Changes to a minibinder for a MarR family regulator

The target is a DNA-binding MarR family transcriptional regulator from Hyphomicrobiales.

Target sequence: MSAVSAPEPAYRLDEQVGFVLRQVQQRHTGIFAAAFGDDMTPTQWSALVRLAEAGECSQNHLGRLIATDVATIKGIADRLIRRGLVETRADPADRRRLLLRLTEAGHDAYRTRAATALDVSSETLAPLSKTEQATLLRLLDRLR

Starting binder: VRQELIDALKARRDELFREINRVERRYMSGLNGGGMTLDEFLAIEREFNKPFDVIDDLIRILKA

A model of the two together, with the target as the first chain:
Amino acid sequence: MSAVSAPEPAYRLDEQVGFVLRQVQQRHTGIFAAAFGDDMTPTQWSALVRLAEAGECSQNHLGRLIATDVATIKGIADRLIRRGLVETRADPADRRRLLLRLTEAGHDAYRTRAATALDVSSETLAPLSKTEQATLLRLLDRLR
Amino acid sequence: VRQELIDALKARRDELFREINRVERRYMSGLNGGGMTLDEFLAIEREFNKPFDVIDDLIRILKA
Repeated sequence: MSAVSAPEPAYRLDEQVGFVLRQVQQRHTGIFAAAFGDDMTPTQWSALVRLAEAGECSQNHLGRLIATDVATIKGIADRLIRRGLVETRADPADRRRLLLRLTEAGHDAYRTRAATALDVSSETLAPLSKTEQATLLRLLDRLR
Repeated sequence: VRQELIDALKARRDELFREINRVERRYMSGLNGGGMTLDEFLAIEREFNKPFDVIDDLIRILKA
């Protein structure tokens, strides 16, 4: 084989989607922390929102709804329960399974912080026009 | 005095929540768990749970 071949493809880190997405996620996380402080993580907020929408669901189902594995969702749910934002009850269809739902305090936390969460989304996307924001979200949805 | 003790325990519990939330945020948001493996994260969670249990028990006793 010839020692001379086609040029090697140039690998540029700034063009790699994984690196770029990590930087955007870090931007969002920083904005979220500035708005919510350390009192709530984005993953915990997602759990509250999904429970508000579903009314009730199992811990493993909640993990799937927020894209969090079985070991991690257990810790998140336990912390929300300790804070009095989430409660459990036995599943009448399978007594070995617990169903999670928001307490009254959990619903209050959701209702009072929803506008703040929208502001976090708006600030994260603020460098983009409204048309670009809609396009970005649509394209990202196609990747997940 | 009793309510003041309850309030102090709640404040300490809130600080513990903020501490573990900072660890969770690092793990969930960082590349490769922010340099933390799943096992390391779960070990940190277990250590934070111990003072939660003590504080929650004390609050329950003081409210009884």

All structures and binding outcomes here are computed predictions, and none has been measured.

F17L+L31M+D53F is expected to weaken the complex greatly compared with the starting design. The binder's Phe17 lies against the target's Arg82 and Arg83, whereas leucine keeps only Arg83. Met31 gives up the target's Arg22, and Phe53 cannot replace the salt bridge from Asp53 to the target's Arg82. The loosened hold on Arg82 may matter, but the changes cannot be judged separately.

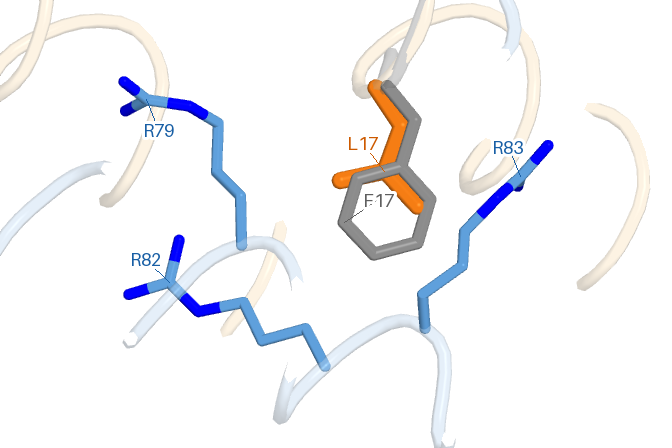
F17L beside the target's Arg79, Arg82 and Arg83, with the old side chain gray, the new one orange and target residues blue. Each close-up shows one of several predicted models, with close polar atoms joined by dashes; the text counts only contacts that most of the models share.

L38K+E45D is probably indistinguishable in predicted binding from the starting design, which is retained. The binder's Lys38 gains a salt bridge to the target's Asp69. The shorter Asp45 keeps the salt bridge to the target's Arg79 but no longer rests against that side chain. Gain and loss may offset each other.

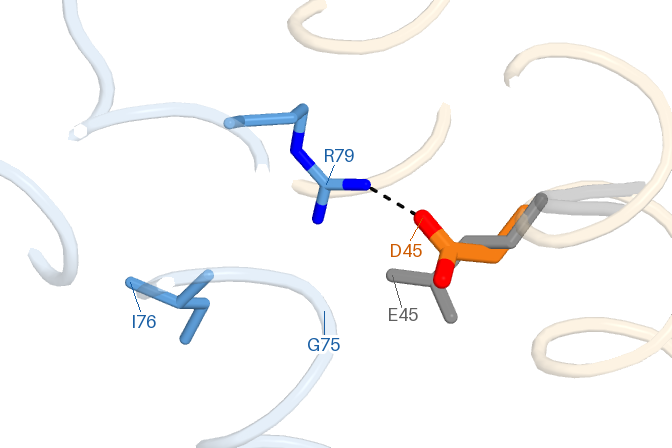
E45D with the target's Gly75, Ile76 and Arg79.

There is reason to expect that L42I+F52I+D53E makes binding much weaker. The binder can no longer be placed reliably, so its new contacts are unknown. In the starting design, Phe52 and Asp53 both engage the target's Arg82, and altering ring and acid together may disturb that arrangement.

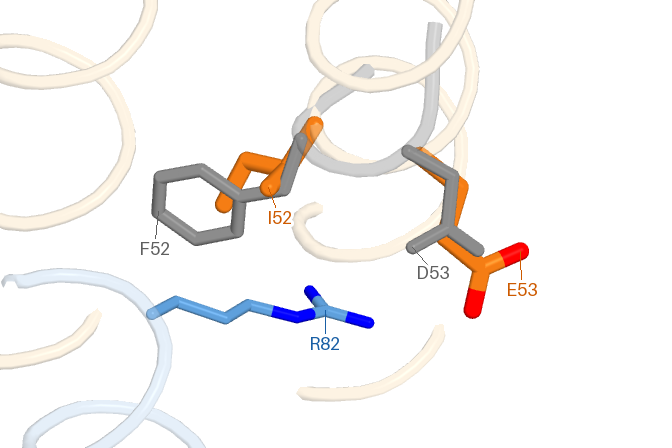
F52I+D53E near the target's Arg82.

For L5I+M28L+K63E, the computed effect on binding is strongly negative, and the binder's position is uncertain. Of the replaced binder residues, only Met28 has steady contacts, with the target's Thr43 and Thr72. Branched leucine may fit there less well than flexible methionine, though the other changes could affect the binder's own helices.

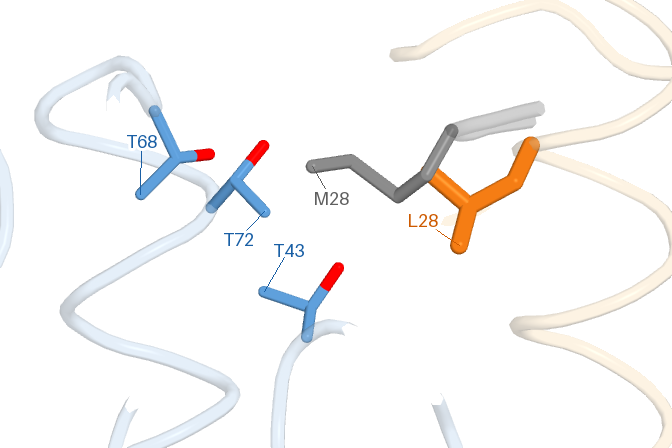
M28L among the target's Thr43, Thr68 and Thr72.

F17D+M28Q is expected to weaken the complex severely, and no dependable binding arrangement emerges. Both changes make a nonpolar binder contact polar. An aspartate might seem suited to the target's Arg82 and Arg83, but it lacks the broad surface that Phe17 lays against them.

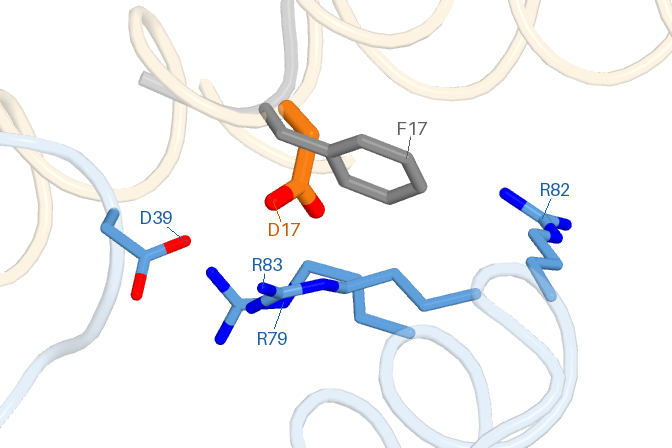
F17D with the target's Asp39, Arg79, Arg82 and Arg83.

F41Y+N49A is predicted to bind more tightly and becomes the best design so far. The binder's Phe41 only grazes the target's Thr72 and Arg79, whereas tyrosine settles against Thr72 and hydrogen-bonds to Arg79. Ala49, like the asparagine before it, hardly reaches the target's Arg82. The added hydroxyl is a plausible source of the gain, although alanine may also help by favoring a helix.

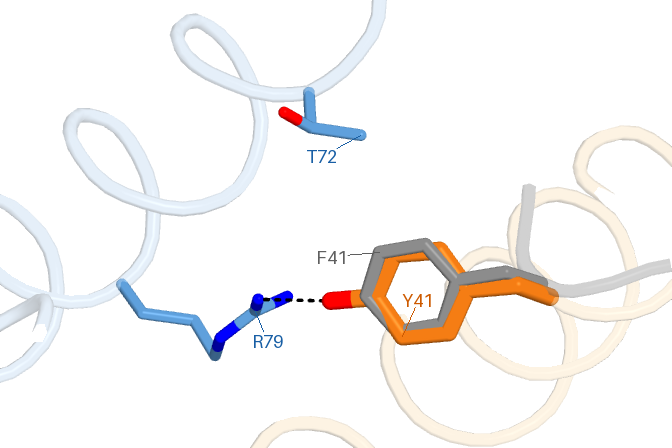
F41Y with the target's Thr72 and Arg79.

There is reason to expect far weaker binding from F17L+M28F, which cannot be positioned with confidence. In the best design so far, the binder's Phe17 lies against the target's Arg79 and Arg83, and Met28 against its Thr72 and Ile76. Shrinking one contact while enlarging the other may unseat the first helix.

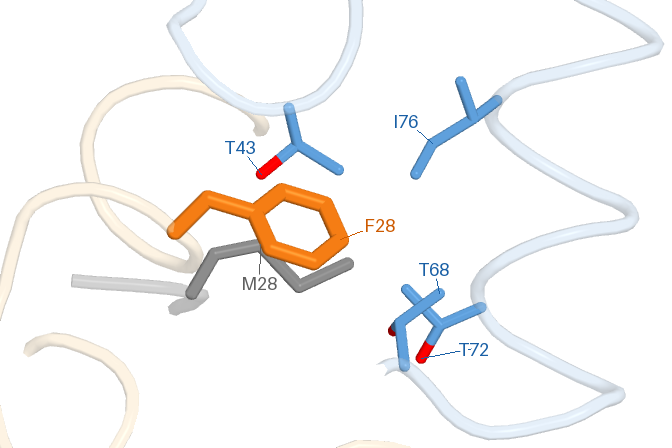
M28F among the target's Thr43, Thr68, Thr72 and Ile76.

The computed outcome of M28F+D56E is weaker binding. The binder's Phe28 keeps the target's Thr72 and Ile76, adds Thr68, and makes a backbone hydrogen bond to Gln25. Neither acid at binder position 56 holds a steady contact. The ring can evidently be accommodated, and the contacts do not explain the decline.

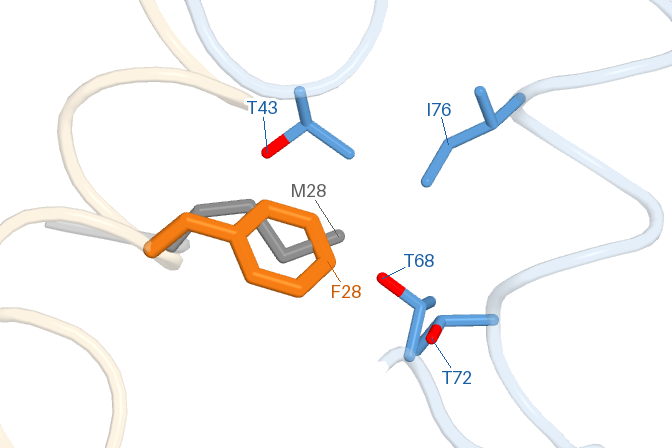
M28F near the target's Thr43, Thr68, Thr72 and Ile76.

E45D+D56E is expected to weaken the complex. The binder's Asp45 again keeps the salt bridge to the target's Arg79 while losing the side-by-side contact, and Glu56 finds no lasting partner. The shorter acid may carry a cost that Lys38 masked earlier, though no design tests it alone.

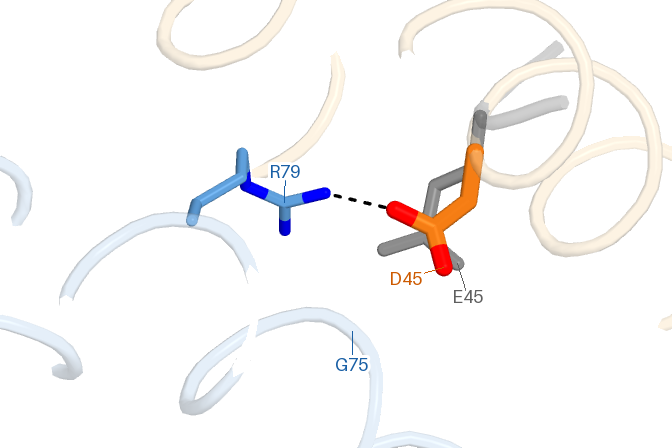
E45D with the target's Gly75 and Arg79.

R13H+F52L+D56E is predicted to be tighter and is carried forward as the best design so far. The binder's Leu52 preserves the contact with the target's Arg82, Glu56 now forms a salt bridge to it, and His13 brushes the target's Arg83. Since Glu56 made no such bridge in the previous two designs, its usefulness seems to depend on its neighbors. The smaller leucine may give it room, and removing Arg13 may ease repulsion from the target's arginines.

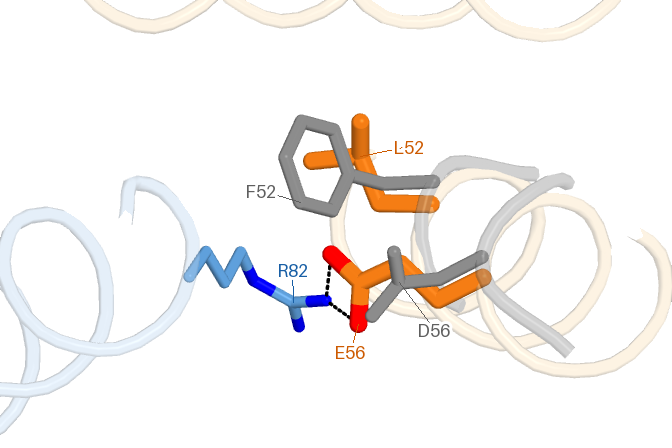
F52L+D56E at the target's Arg82.

There is reason to expect that L31A+A49T+E56D makes binding weaker. The binder's Ala31 still meets the target's Arg22, Thr49 remains marginal, and Asp56 still pairs with the target's Arg82. The contacts offer little explanation, though alanine buries less surface than leucine and threonine is less suited to a helix.

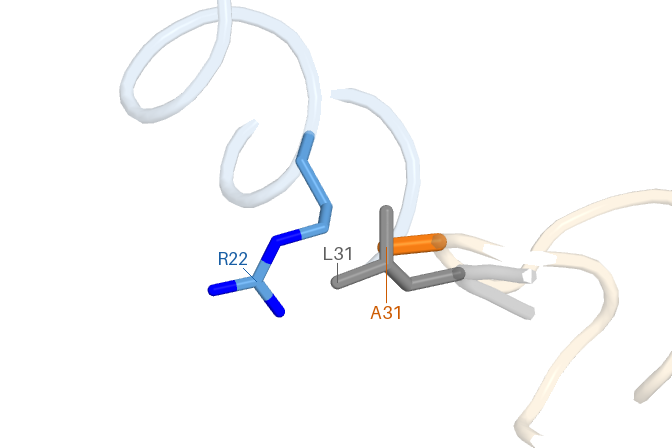
L31A beside the target's Arg22.

For R22M+E24S, computed binding falls sharply, and the binder adopts a different pose. Its Arg22 normally forms a salt bridge with the target's Asp38, while Glu24 hydrogen-bonds to the target's Thr41 and Gln44 and pairs with Arg79. Met22 has no steady partner, and Ser24 bonds to the target's His61 instead. The lost polar network probably helps fix the binder's orientation.

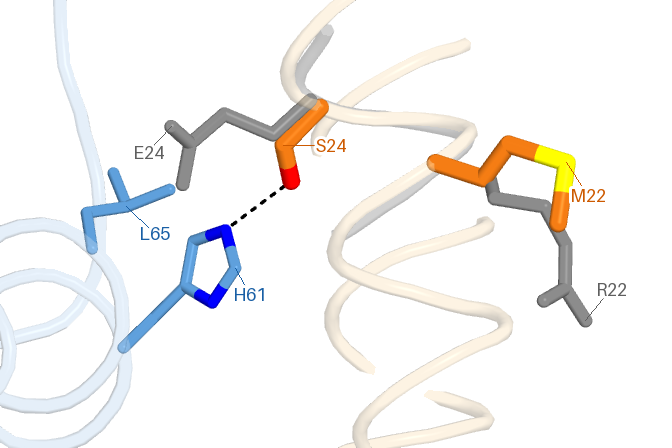
R22M+E24S with the target's His61 and Leu65, the old binder laid onto the new pose.

F17L+R25V is expected to strengthen the complex and becomes the best design so far. The binder's Leu17 touches the target's Arg79, Arg82 and Arg83, and His13 now rests against Arg82. Val25 lies against the target's Thr41, giving up the arginine's salt bridge to Asp38 and its contacts with Thr29, Ala33 and Pro42. A compact residue here may let the helix sit more closely. F17L also appeared in two much poorer designs, so either their other changes were responsible or leucine needs this setting.

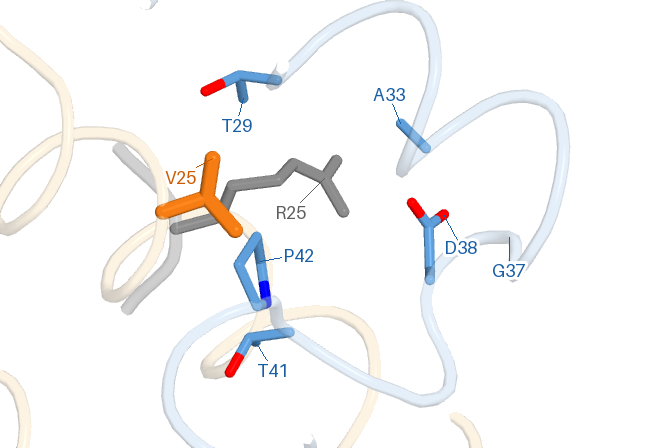
R25V among the target's Thr29, Ala33, Asp38, Thr41 and Pro42.

I20Q+R22L is modelled as looser than the best design so far. The binder's Gln20 still lies against the target's Arg79, and Leu22 against the target's Asp38, but leucine cannot form a salt bridge. The binder's Arg18 takes over that pairing, while its Glu24 loses the hydrogen bond to the target's Gln44. The rearranged network appears to be an incomplete substitute.

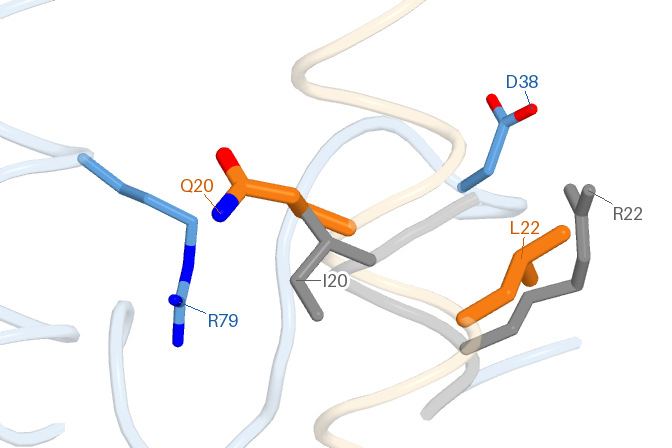
I20Q+R22L with the target's Asp38 and Arg79.

There is reason to expect that R22E+L52K makes binding much weaker, with no trustworthy placement of the binder. Glu22 puts an acid where the binder faced the target's Asp38, and Lys52 puts a positive charge where it faced the target's Arg82. Repulsion at either site is a likely cause.

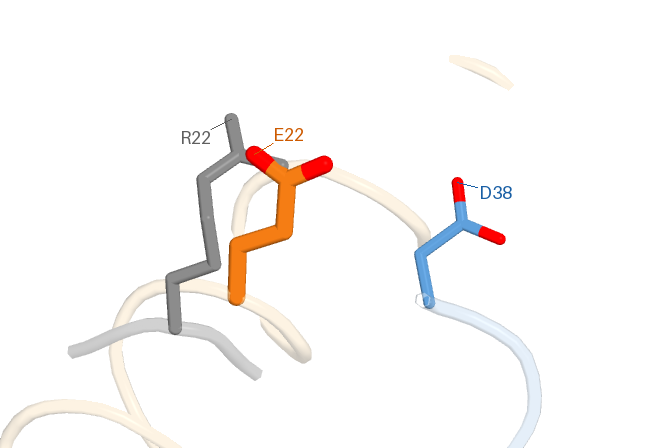
R22E beside the target's Asp38.

The computed effect of I20Q+L31M on binding is negative. The binder's Met31 loses the target's Arg22. Gln20 stays against the target's Arg79, but the binder's Glu24 loses its contacts with the target's Gln44 and Ile76. The Gln44 bond disappears in both designs containing I20Q, suggesting that isoleucine helps keep its neighbor in place.

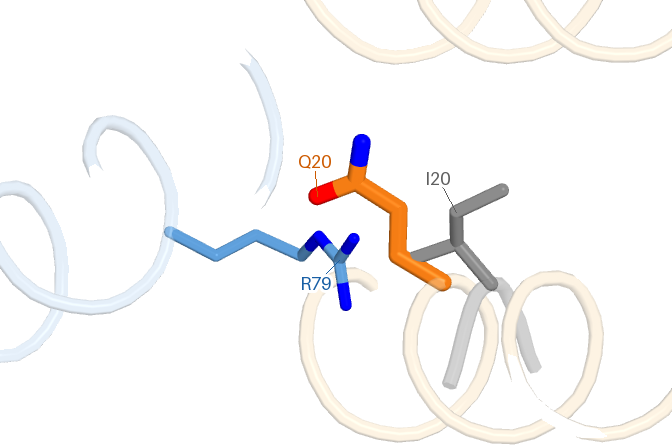
I20Q beside the target's Arg79.

N21F+E24R is expected to weaken the complex drastically, leaving the binding geometry unresolved. The binder's Asn21 hydrogen-bonds to the target's Gln44 and the backbone of Asp38, which a phenyl ring cannot do. Arg24 also replaces the acid that pairs with the target's Arg79. Bulk, lost bonds and like charges may all contribute.

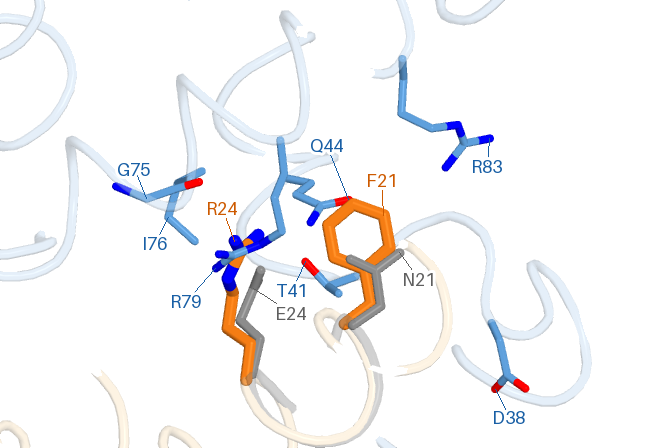
N21F+E24R with the target's Asp38, Thr41, Gln44 and Arg79, the variant laid onto the earlier design's pose.

H13D+L52D is predicted to bind far more loosely. The binder's Asp13 loses the histidine's contact with the target's Arg82. Asp52 still touches that arginine and gains a backbone hydrogen bond, but the salt bridge from the binder's Glu56 disappears. With Asp53 and Glu56 already nearby, further acids may repel their neighbors while removing useful nonpolar surface.

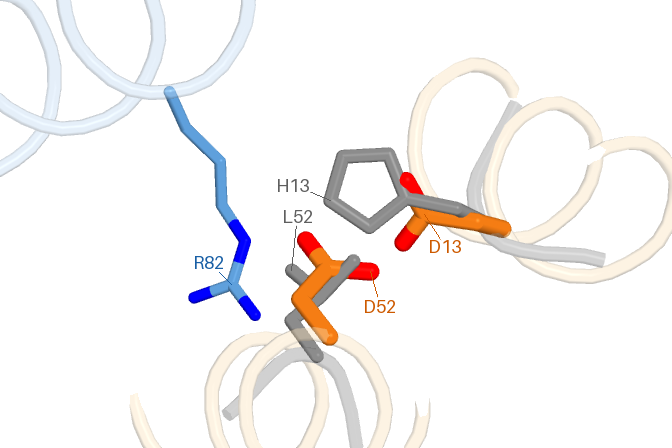
H13D+L52D around the target's Arg82.

The best design overall carries R13H+F17L+R25V+F41Y+N49A+F52L+D56E. It is predicted to bind far better than the starting design, and its interface is modelled with confidence.

Final binder: VRQELIDALKARHDELLREINRVEVRYMSGLNGGGMTLDEYLAIEREFAKPLDVIEDLIRILKA

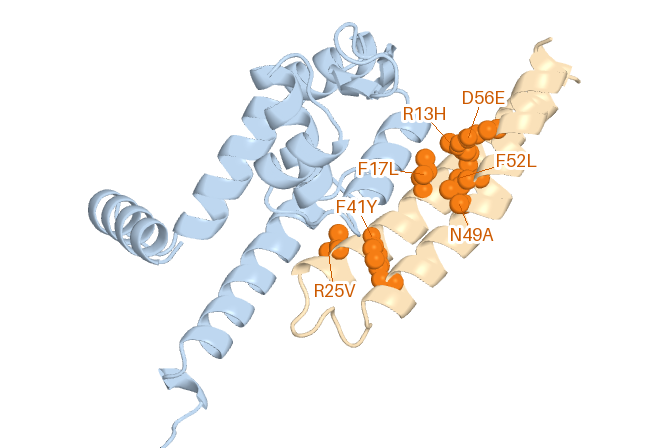
The whole final complex, with the target pale blue, the binder pale orange and side chains that differ from the start as orange spheres.

The predictions favor a binder built around a polar core on its first helix. Asn21 and Glu24 supply hydrogen bonds to the target's Asp38 backbone, Thr41 and Gln44, and a positive side chain at binder position 22 pairs with Asp38. Beside this core, the favored binder has a compact valine at 25 against the target's Thr41, a flexible methionine at 28 against its Thr72 and Ile76, and leucine at 31 against its Arg22.

The target's arginines appear to want both opposite charge and nonpolar cover. Arg79 takes salt bridges from the binder's Glu24 and Glu45, a hydrogen bond from Tyr41, and cover from Leu17 and Ile20. Arg82 pairs with the binder's Asp53 and Glu56 while His13, Leu17 and Leu52 lie against it.

The predictions argue against removing the polar core, placing like charges opposite the target's Asp38, Arg79 or Arg82, and exchanging the nonpolar cover for more acids. Because every design combines changes, these preferences are firmer for groups of residues than for any single position.